An arginine on one of the target's strands was the landmark of this site, set among hydrophobic side chains and near a run of acidic ones. The target was a DUF2642 domain-containing protein from Bacillaceae, possibly a single domain of it, and the binder was an antibody Fv. Every structure and binding outcome here was computed, not measured.

Target: MTYSFLEEETIYNAMETNSSVSFYVFDHLALGETIITGKTIFIDYNNKHFRLVKDTTEEILYLPFSMISKITK

Starting Fv, numbered sequentially along each chain: VH: QVQLQQPGAELVKPGASVKLSCKASGYTFTNLFMHWVKQRPGRGLEWIGRIYLLRGTAKYNEKFKSKATLTVDKPSSTAYMQLSSLTSEDSAVYYCARDGEGPFIGPAYWGQGTTVTVSS VL: QAVVTQESALTTSPGETVTLTCRSSTGAITYYSYANWVQEKPDHLFTGLIGGTSTRAPGVPARFSGSLIGNKAALTITGAQTEDEAIYFCALQSKGVVVFGGGTKLTVL

Structure prediction before any mutation:
């Protein structure tokens, strides 16, 4: 759990400040890793997921923490 | 139990505006979306937009961007949709629908709808 | 602008398994389309059944399930009952816009 703790804390802090961050996401439906930039609106700790609104399209995404390889500001 | 209360009917004149309400009970407004949907006979369902209840930020279907304005009043747990410059094309049933929780993405709990009649 | 297409009508019998489908005009349904299924019964009674493609709302009977099949979202009713006679709408997210299908009238004889 140590590795996911740092990612969860970063997501939580971005949500609390209503800040956009970029997520490096391994997407099985796309060609490898993609970058998704947006604002987190909810963290689902029980399911190890979070809800994100993309900056570009305003699409709502529900992403597992396990798909996130890197988070940048 | 999540319940969404909408007035049953509104009769309005062309060119006027109307503000439709959606009063929520059974939960606190938080990190959830409220959707608004239009239904006309033979036209199916049209998504008007959604509002993030916590922050009051809205996303609109481009078709309705100049017609509808979504707001929330958190103390009263009430979402609103104002429809402006009404015409006969705006006569329809209008629903609010709250998004589901967790993995349930999309409208989960529906109001009974408000029938808007624009008298010619 | 995407168009979401559903069967206009389907007929089944009590106890049968029936699958309703939902397709986007843009071709493939992506992981991020998050199919949503809503039941409409007489007098504009709407009940959310499935969201996030496969998640049942609390209180929805287990006979309702959602999935992706090829290029389509699917609602499967395993062991249909007479009270399942209704109109079923699907909705898909496309570029931040929610798009409803035209609805499928399910008749249970």
């Amino acid at each position: 759990m140590t590795y996911s703790f740092l990612e969860e804390e970063t997501i939580y802090n971005a949500m609390e400040t209503n800040s956009s961050v970029s997520f490096y996401v391994f997407d099985h439906l796309a060609l490898g890793e993609t970058i998704i930039t947006g604002k987190t609106i909810f963290i689902d700790y029980n399911n190890k997921h979070f809800r994100l609104v993309k900056d570009t399209t305003e699409e709502i995404l529900y992403l597992p923490f396990s798909m996130i390889s890197k988070i940048t500001k | 139990q999540v319940q969404l209360q909408q007035p049953g009917a509104e009769l309005v004149k062309p060119g006027a505006s109307v503000k439709l309400s959606c009063k929520a009970s059974g939960y606190t407004f938080t990190n959830l979306f409220m959707h608004w949907v239009k239904q006309r006979p033979g036209r199916g369902l049209e998504w008007i937009g959604r509002i993030y209840l916590l922050r009051g930020t809205a996303k609109y279907n481009e078709k309705f961007k100049s017609k509808a304005t979504l707001t929330v009043d958190k103390p009263s747990s009430t979402a609103y949709m104002q429809l402006s410059s009404l015409t006969s094309e705006d006569s329809a049933v209008y629903y609010c629908a709250r998004d589901g929780e967790g993995p349930f993405i999309g409208p989960a709990y529906w109001g009974q709808g408000t029938t808007v009649t624009v008298s010619s | 602008q995407a168009v979401v297409t559903q069967e206009s009508a389907l007929t089944t019998s009590p106890g049968e398994t029936v699958t309703l489908t939902c397709r986007s005009s843009t071709g493939a349904i992506t992981y991020y389309s998050y199919a949503n299924w809503v039941q409409e019964k007489p007098d504009h009674l709407f009940t959310g059944l499935i969201g996030g493609t496969s998640t049942r709302a609390p209180g929805v009977p287990a006979r309702f399930s959602g999935s992706l099949i090829g290029n389509k979202a699917a609602l499967t009713i395993t062991g249909a009952q007479t009270e399942d006679e209704a109109i079923y709408f699907c909705a898909l997210q496309s570029k931040g816009v929610v798009v409803f299908g035209g609805g499928t009238k399910l008749t249970v004889l």

In the starting model, CDR-H3 held target R51 through backbone hydrogen bonds and a salt bridge from heavy D99, while the light chain lay along target E59 to Y62. Each mutant was built on the best design so far, called the template.

The predicted effect of heavy G102R + light Y31R + light G96N on binding was strongly negative. The mutant could not be placed reliably. Heavy G102 had hydrogen-bonded to target R51 through its backbone, so an arginine there may have brought crowding and charge repulsion.

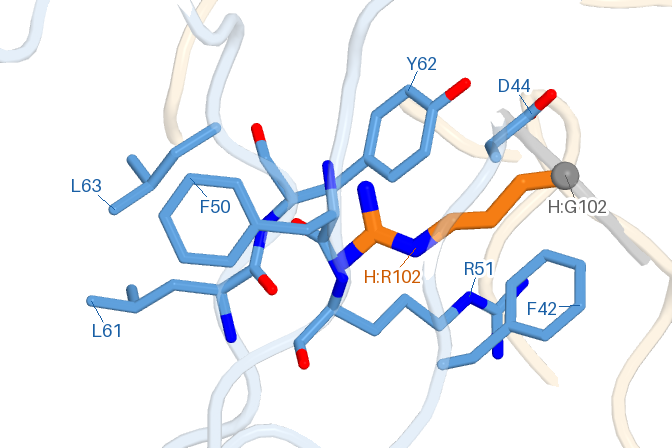
Heavy G102R laid onto the template's pose near target R51 and Y62, with the old side chain gray, the new one orange and target residues blue. Here and below, any dashes link polar atoms that lie close in one sampled model; a bond that most other predictions lack is treated as absent in the text.

Heavy R55K + heavy I105P + light Q93N, placed in the template, shifted predicted binding very unfavorably. No dependable pose emerged. Proline may have distorted CDR-H3 where I105 had rested on target R51 and Y62, and asparagine may have fallen short of the target I60 backbone, which light Q93 had bonded.

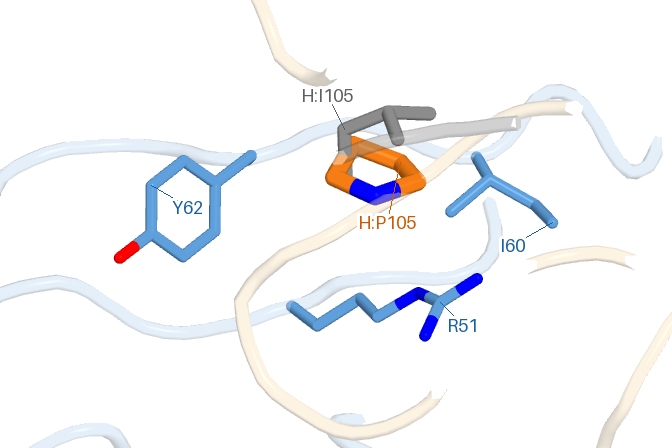
Heavy I105P with target R51, I60 and Y62.

The heavy N31E + heavy F33Y + light Y34H mutant's predicted affinity decreased. Heavy E31 added contact with target M15, but heavy Y33 lost target V53. Light H34 bonded to the target I60 backbone, giving up the tyrosine's hold on L61 and Y62, a plausible cost.

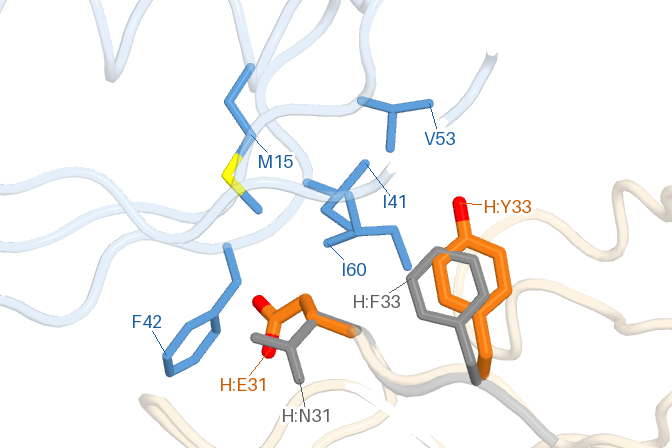
Heavy F33Y and N31E with target M15, I41, F42, V53 and I60.

Checked in silico, heavy R50N + heavy Y52G + light Y34I looked like a major downgrade. Its pose was uncertain. The replacements removed side chains that had bonded to the backbone of target E58 and Y62 and covered I41, perhaps too much to lose together.

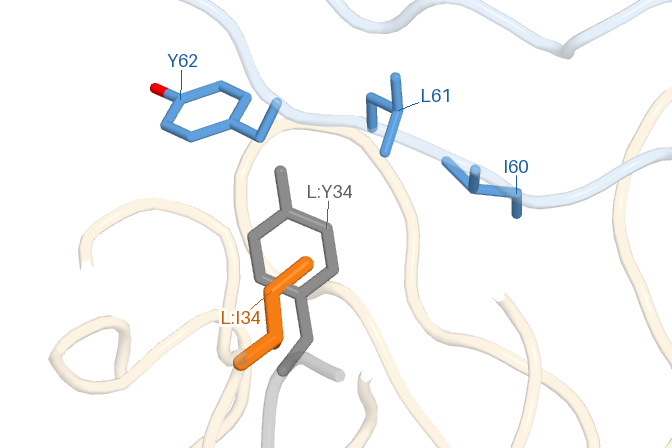
Light Y34I with target I60, L61 and Y62.

Relative to the template, heavy P103M + heavy F104E made the predicted interaction much weaker. No trustworthy complex was obtained. Heavy P103 had leaned on target Y62, and its rigidity may have helped aim the neighboring F104 backbone at target R51.

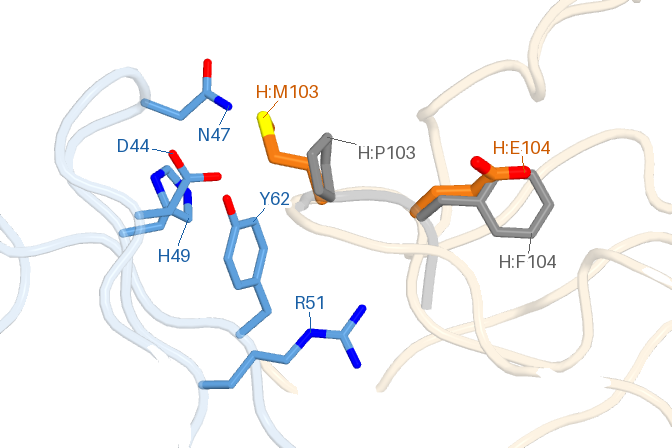
Heavy P103M and F104E with target D44, R51 and Y62.

The computed effect of heavy N31L + heavy R55N + light S94Y was negative. Heavy L31 left target F42 and only grazed I41, heavy N55 lost target N18, and light 94 still made no lasting contact. The salt bridge from heavy K59 to target E58 also disappeared.

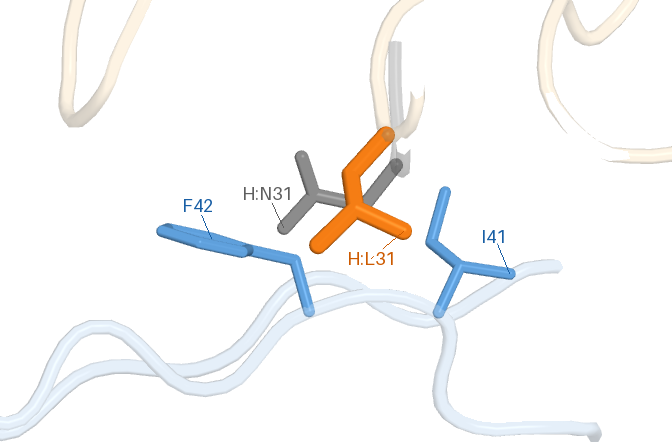
Heavy N31L with target I41 and F42.

Introducing light T53M + light Q93N + light K95Y shifted modelled binding sharply for the worse. The pose was unresolved. Light T53 had been outside the interface, so disturbing CDR-L3, where Q93 and K95 had bonded to target I60 and E59, seemed the likelier cause.

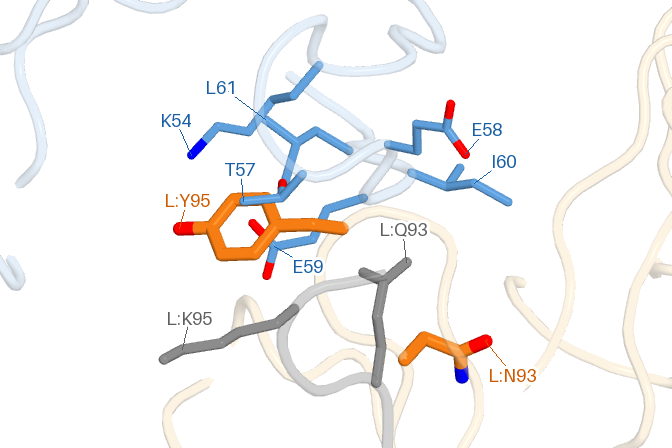
Light K95Y and Q93N laid onto the template's pose beside target E58, E59 and I60.

Expected affinity fell for the light I29E + light Y31F + light Q93N mutant. Light E29 merely brushed target L29. Light F31, lacking a hydroxyl, moved to target D27 and M67 without the bond to the Y62 backbone, and light N93 lost target I60. The salt bridge to target E58 vanished too.

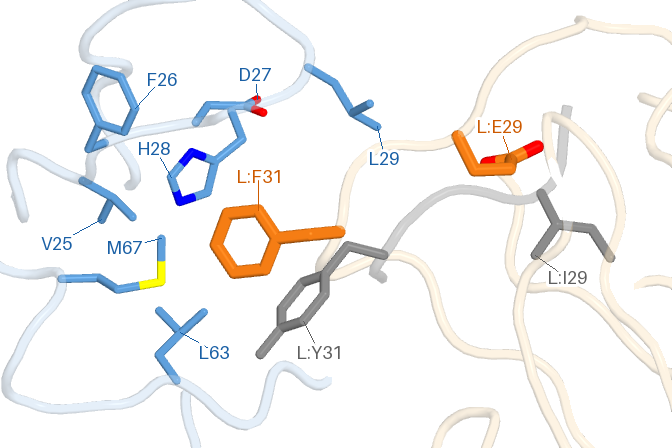
Light Y31F and I29E with target D27, L29 and M67.

In silico, heavy Y52L + heavy F104P + light Y34F looked like a downgrade. Heavy L52 kept target I41. Heavy P104, with no amide hydrogen, touched target Y62 but lost the backbone bond to R51. Light F34 lost its bond to the target Y62 backbone, and a new one from light Y32 apparently did not compensate.

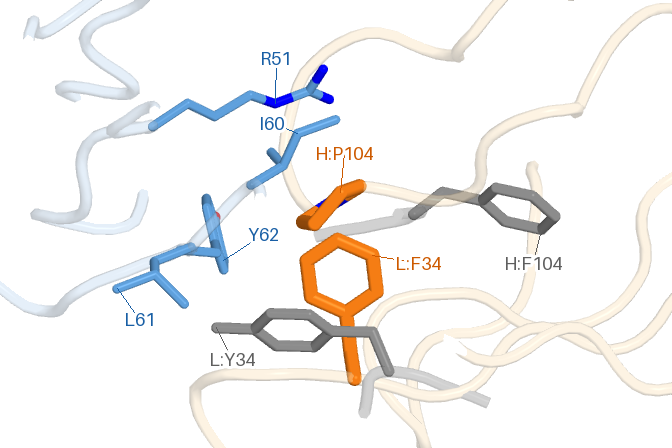
Light Y34F and heavy F104P with target R51, I60 and Y62.

Compared with the template, heavy F33Y + heavy I105L made the predicted interaction stronger. Heavy Y33 traded target I41 and V53 for hydrogen bonds to the backbone of E58 and I60, suiting a hydroxyl beside an exposed strand. Heavy L105 added target I60, and heavy R55 formed a salt bridge with target E58. F33Y had earlier made no such bonds in a weaker mutant, so its value probably depended on context. Both replacements were carried forward.

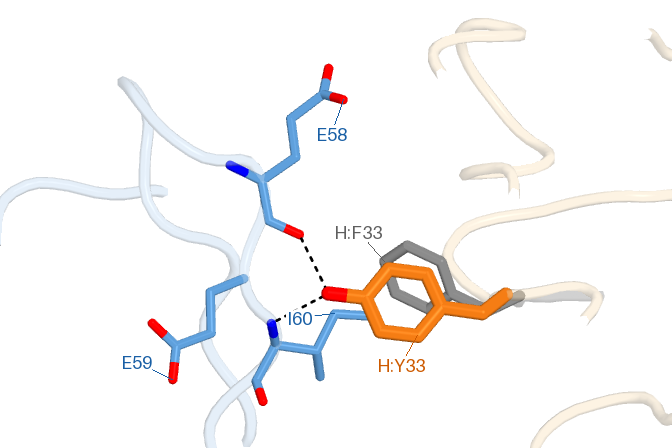
Heavy F33Y, with the old binder laid onto the new pose, beside target E58, E59 and I60.

The modelled effect of heavy Y52W + heavy R55D + heavy T57K was negative. Heavy W52 reached target I41 and I60, and heavy K57 replaced a hydrogen bond to target E58 with a salt bridge. However, heavy D55 lost its own bridge, probably repelled by that glutamate, and heavy Y33 lost its bond to target I60.

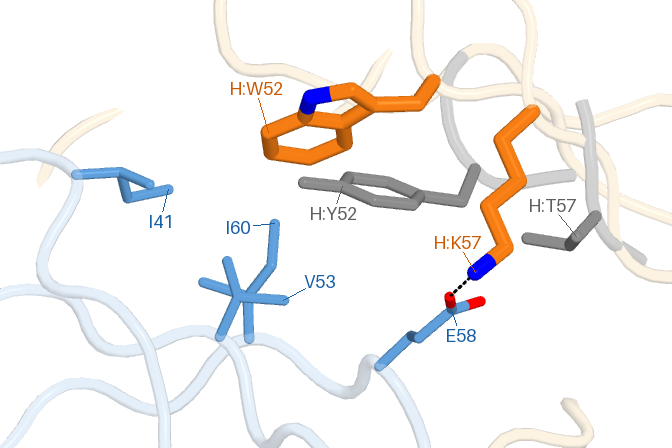
Heavy Y52W and T57K with target I41, V53, E58 and I60.

Heavy L105I + light Y31S + light K95G, placed in the template, shifted predicted binding favorably. Light S31 hydrogen-bonded to target D27 and kept M67, suggesting that a small polar group suited this spot. Light G95 retained the backbone bond to target E59, which needed no lysine side chain. The restored heavy I105 kept only target Y62. All three entered the template.

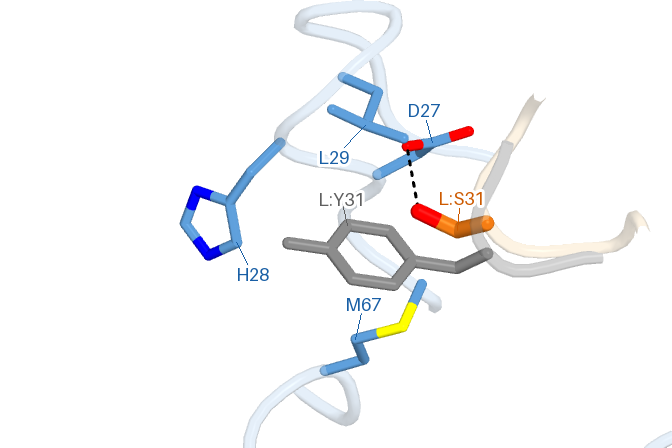
Light Y31S with target D27, H28, L29 and M67.

The heavy R50N + heavy G102V + light Y32M mutant's computed affinity dropped steeply. It had no credible pose. Light Y32 had by then settled against target V25, I36, L61, L63 and M67, where flexible methionine may have fitted poorly. Heavy R50's bond to the target T57 backbone and G102's to R51 were also at risk.

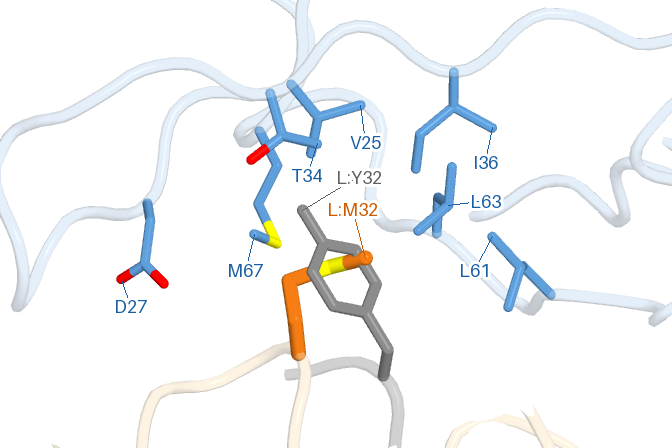
Light Y32M with target V25, I36, L61, L63 and M67.

On modelling, heavy R55K + light T30S + light S31Y looked like a severe downgrade. Heavy K55 kept the charge but scarcely reached target E58, and light S30 lost an already marginal contact. Light Y31 lay against target H28, L29 and M67 without bonding to D27. The lost salt bridge and hydrogen bond probably outweighed the added bulk.

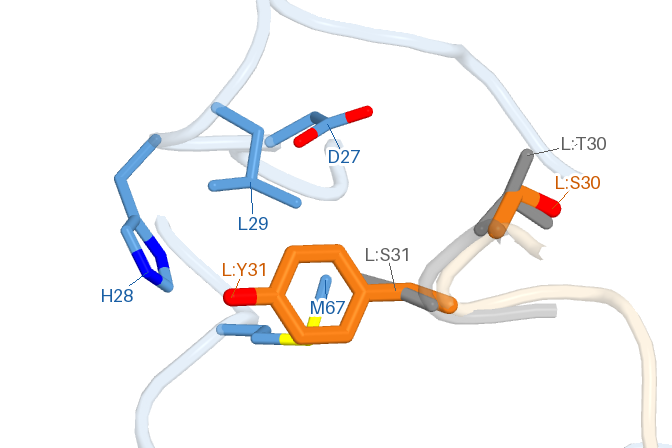
Light S31Y and T30S with target D27, H28, L29 and M67.

Against the template, heavy Y33H + light Y32F + light Q93L made the expected interaction stronger. Light F32 kept the hydrophobic patch and added target D27 and T34, perhaps seating better without a hydroxyl. Heavy H33 kept the backbone bond to target E58 but not to I60, and heavy R50 gained a salt bridge with E58. Light 93 made no persistent contact before or after, so contacts did not explain its role. All three were retained.

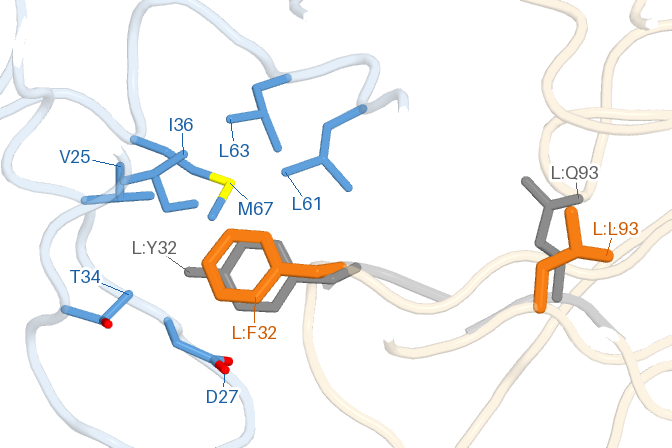
Light Y32F and Q93L with target V25, T34, I36, L61, L63 and M67.

The predicted effect of heavy G100Q + heavy P103L + light T30N was strongly negative. Heavy Q100 kept the backbone bond to target R51, heavy L103 added target D44, and light N30 stayed peripheral. Light S31 loosened against target D27 and light G96 lost its bond to target E59. These modest changes hardly explained so large a drop, though CDR-H3 may have needed its glycine and proline for shape.

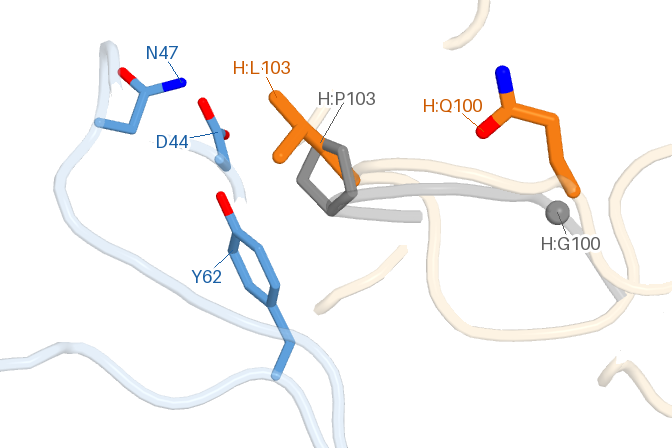
Heavy P103L and G100Q with target D44, N47 and Y62.

The best design carried heavy F33H + light Y31S + light Y32F + light Q93L + light K95G. It had a confidently modelled interface and was predicted to bind far better than the start.

Final Fv: VH: QVQLQQPGAELVKPGASVKLSCKASGYTFTNLHMHWVKQRPGRGLEWIGRIYLLRGTAKYNEKFKSKATLTVDKPSSTAYMQLSSLTSEDSAVYYCARDGEGPFIGPAYWGQGTTVTVSS VL: QAVVTQESALTTSPGETVTLTCRSSTGAITSFSYANWVQEKPDHLFTGLIGGTSTRAPGVPARFSGSLIGNKAALTITGAQTEDEAIYFCALLSGGVVVFGGGTKLTVL

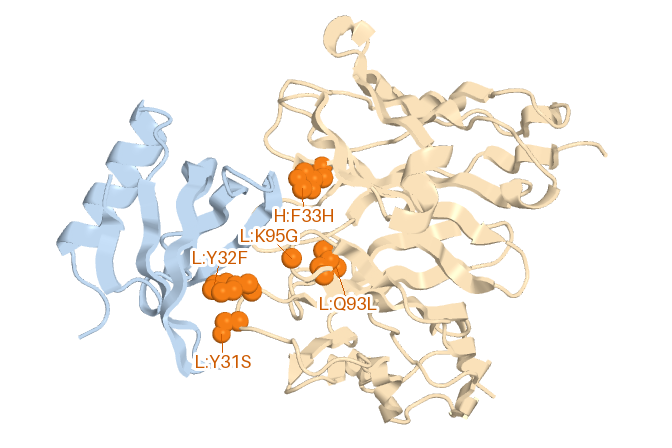
The final complex, with the target pale blue, the binder pale orange and side chains differing from the start as orange spheres.

Overall, the predictions favored a CDR-H3 that offered target R51 the backbone of heavy G100, G102 and F104, with heavy P103 and I105 against target Y62. Around target E58 they favored arginines at heavy 50 and 55, threonine at heavy 57, tyrosine at heavy 52 and a hydrogen-bonding ring at heavy 33. On the light chain, they favored serine at 31 for target D27, phenylalanine at 32 for the hydrophobic patch, tyrosine at 34 for the target Y62 backbone, and glycines at 95 and 96 beside target E59.

They disfavored replacing the CDR-H3 glycines or proline, adding prolines to that loop, shortening either CDR-H2 arginine, removing light Y34, or restoring bulk at light 31. Because every mutant combined replacements, these preferences remained inferences about individual positions.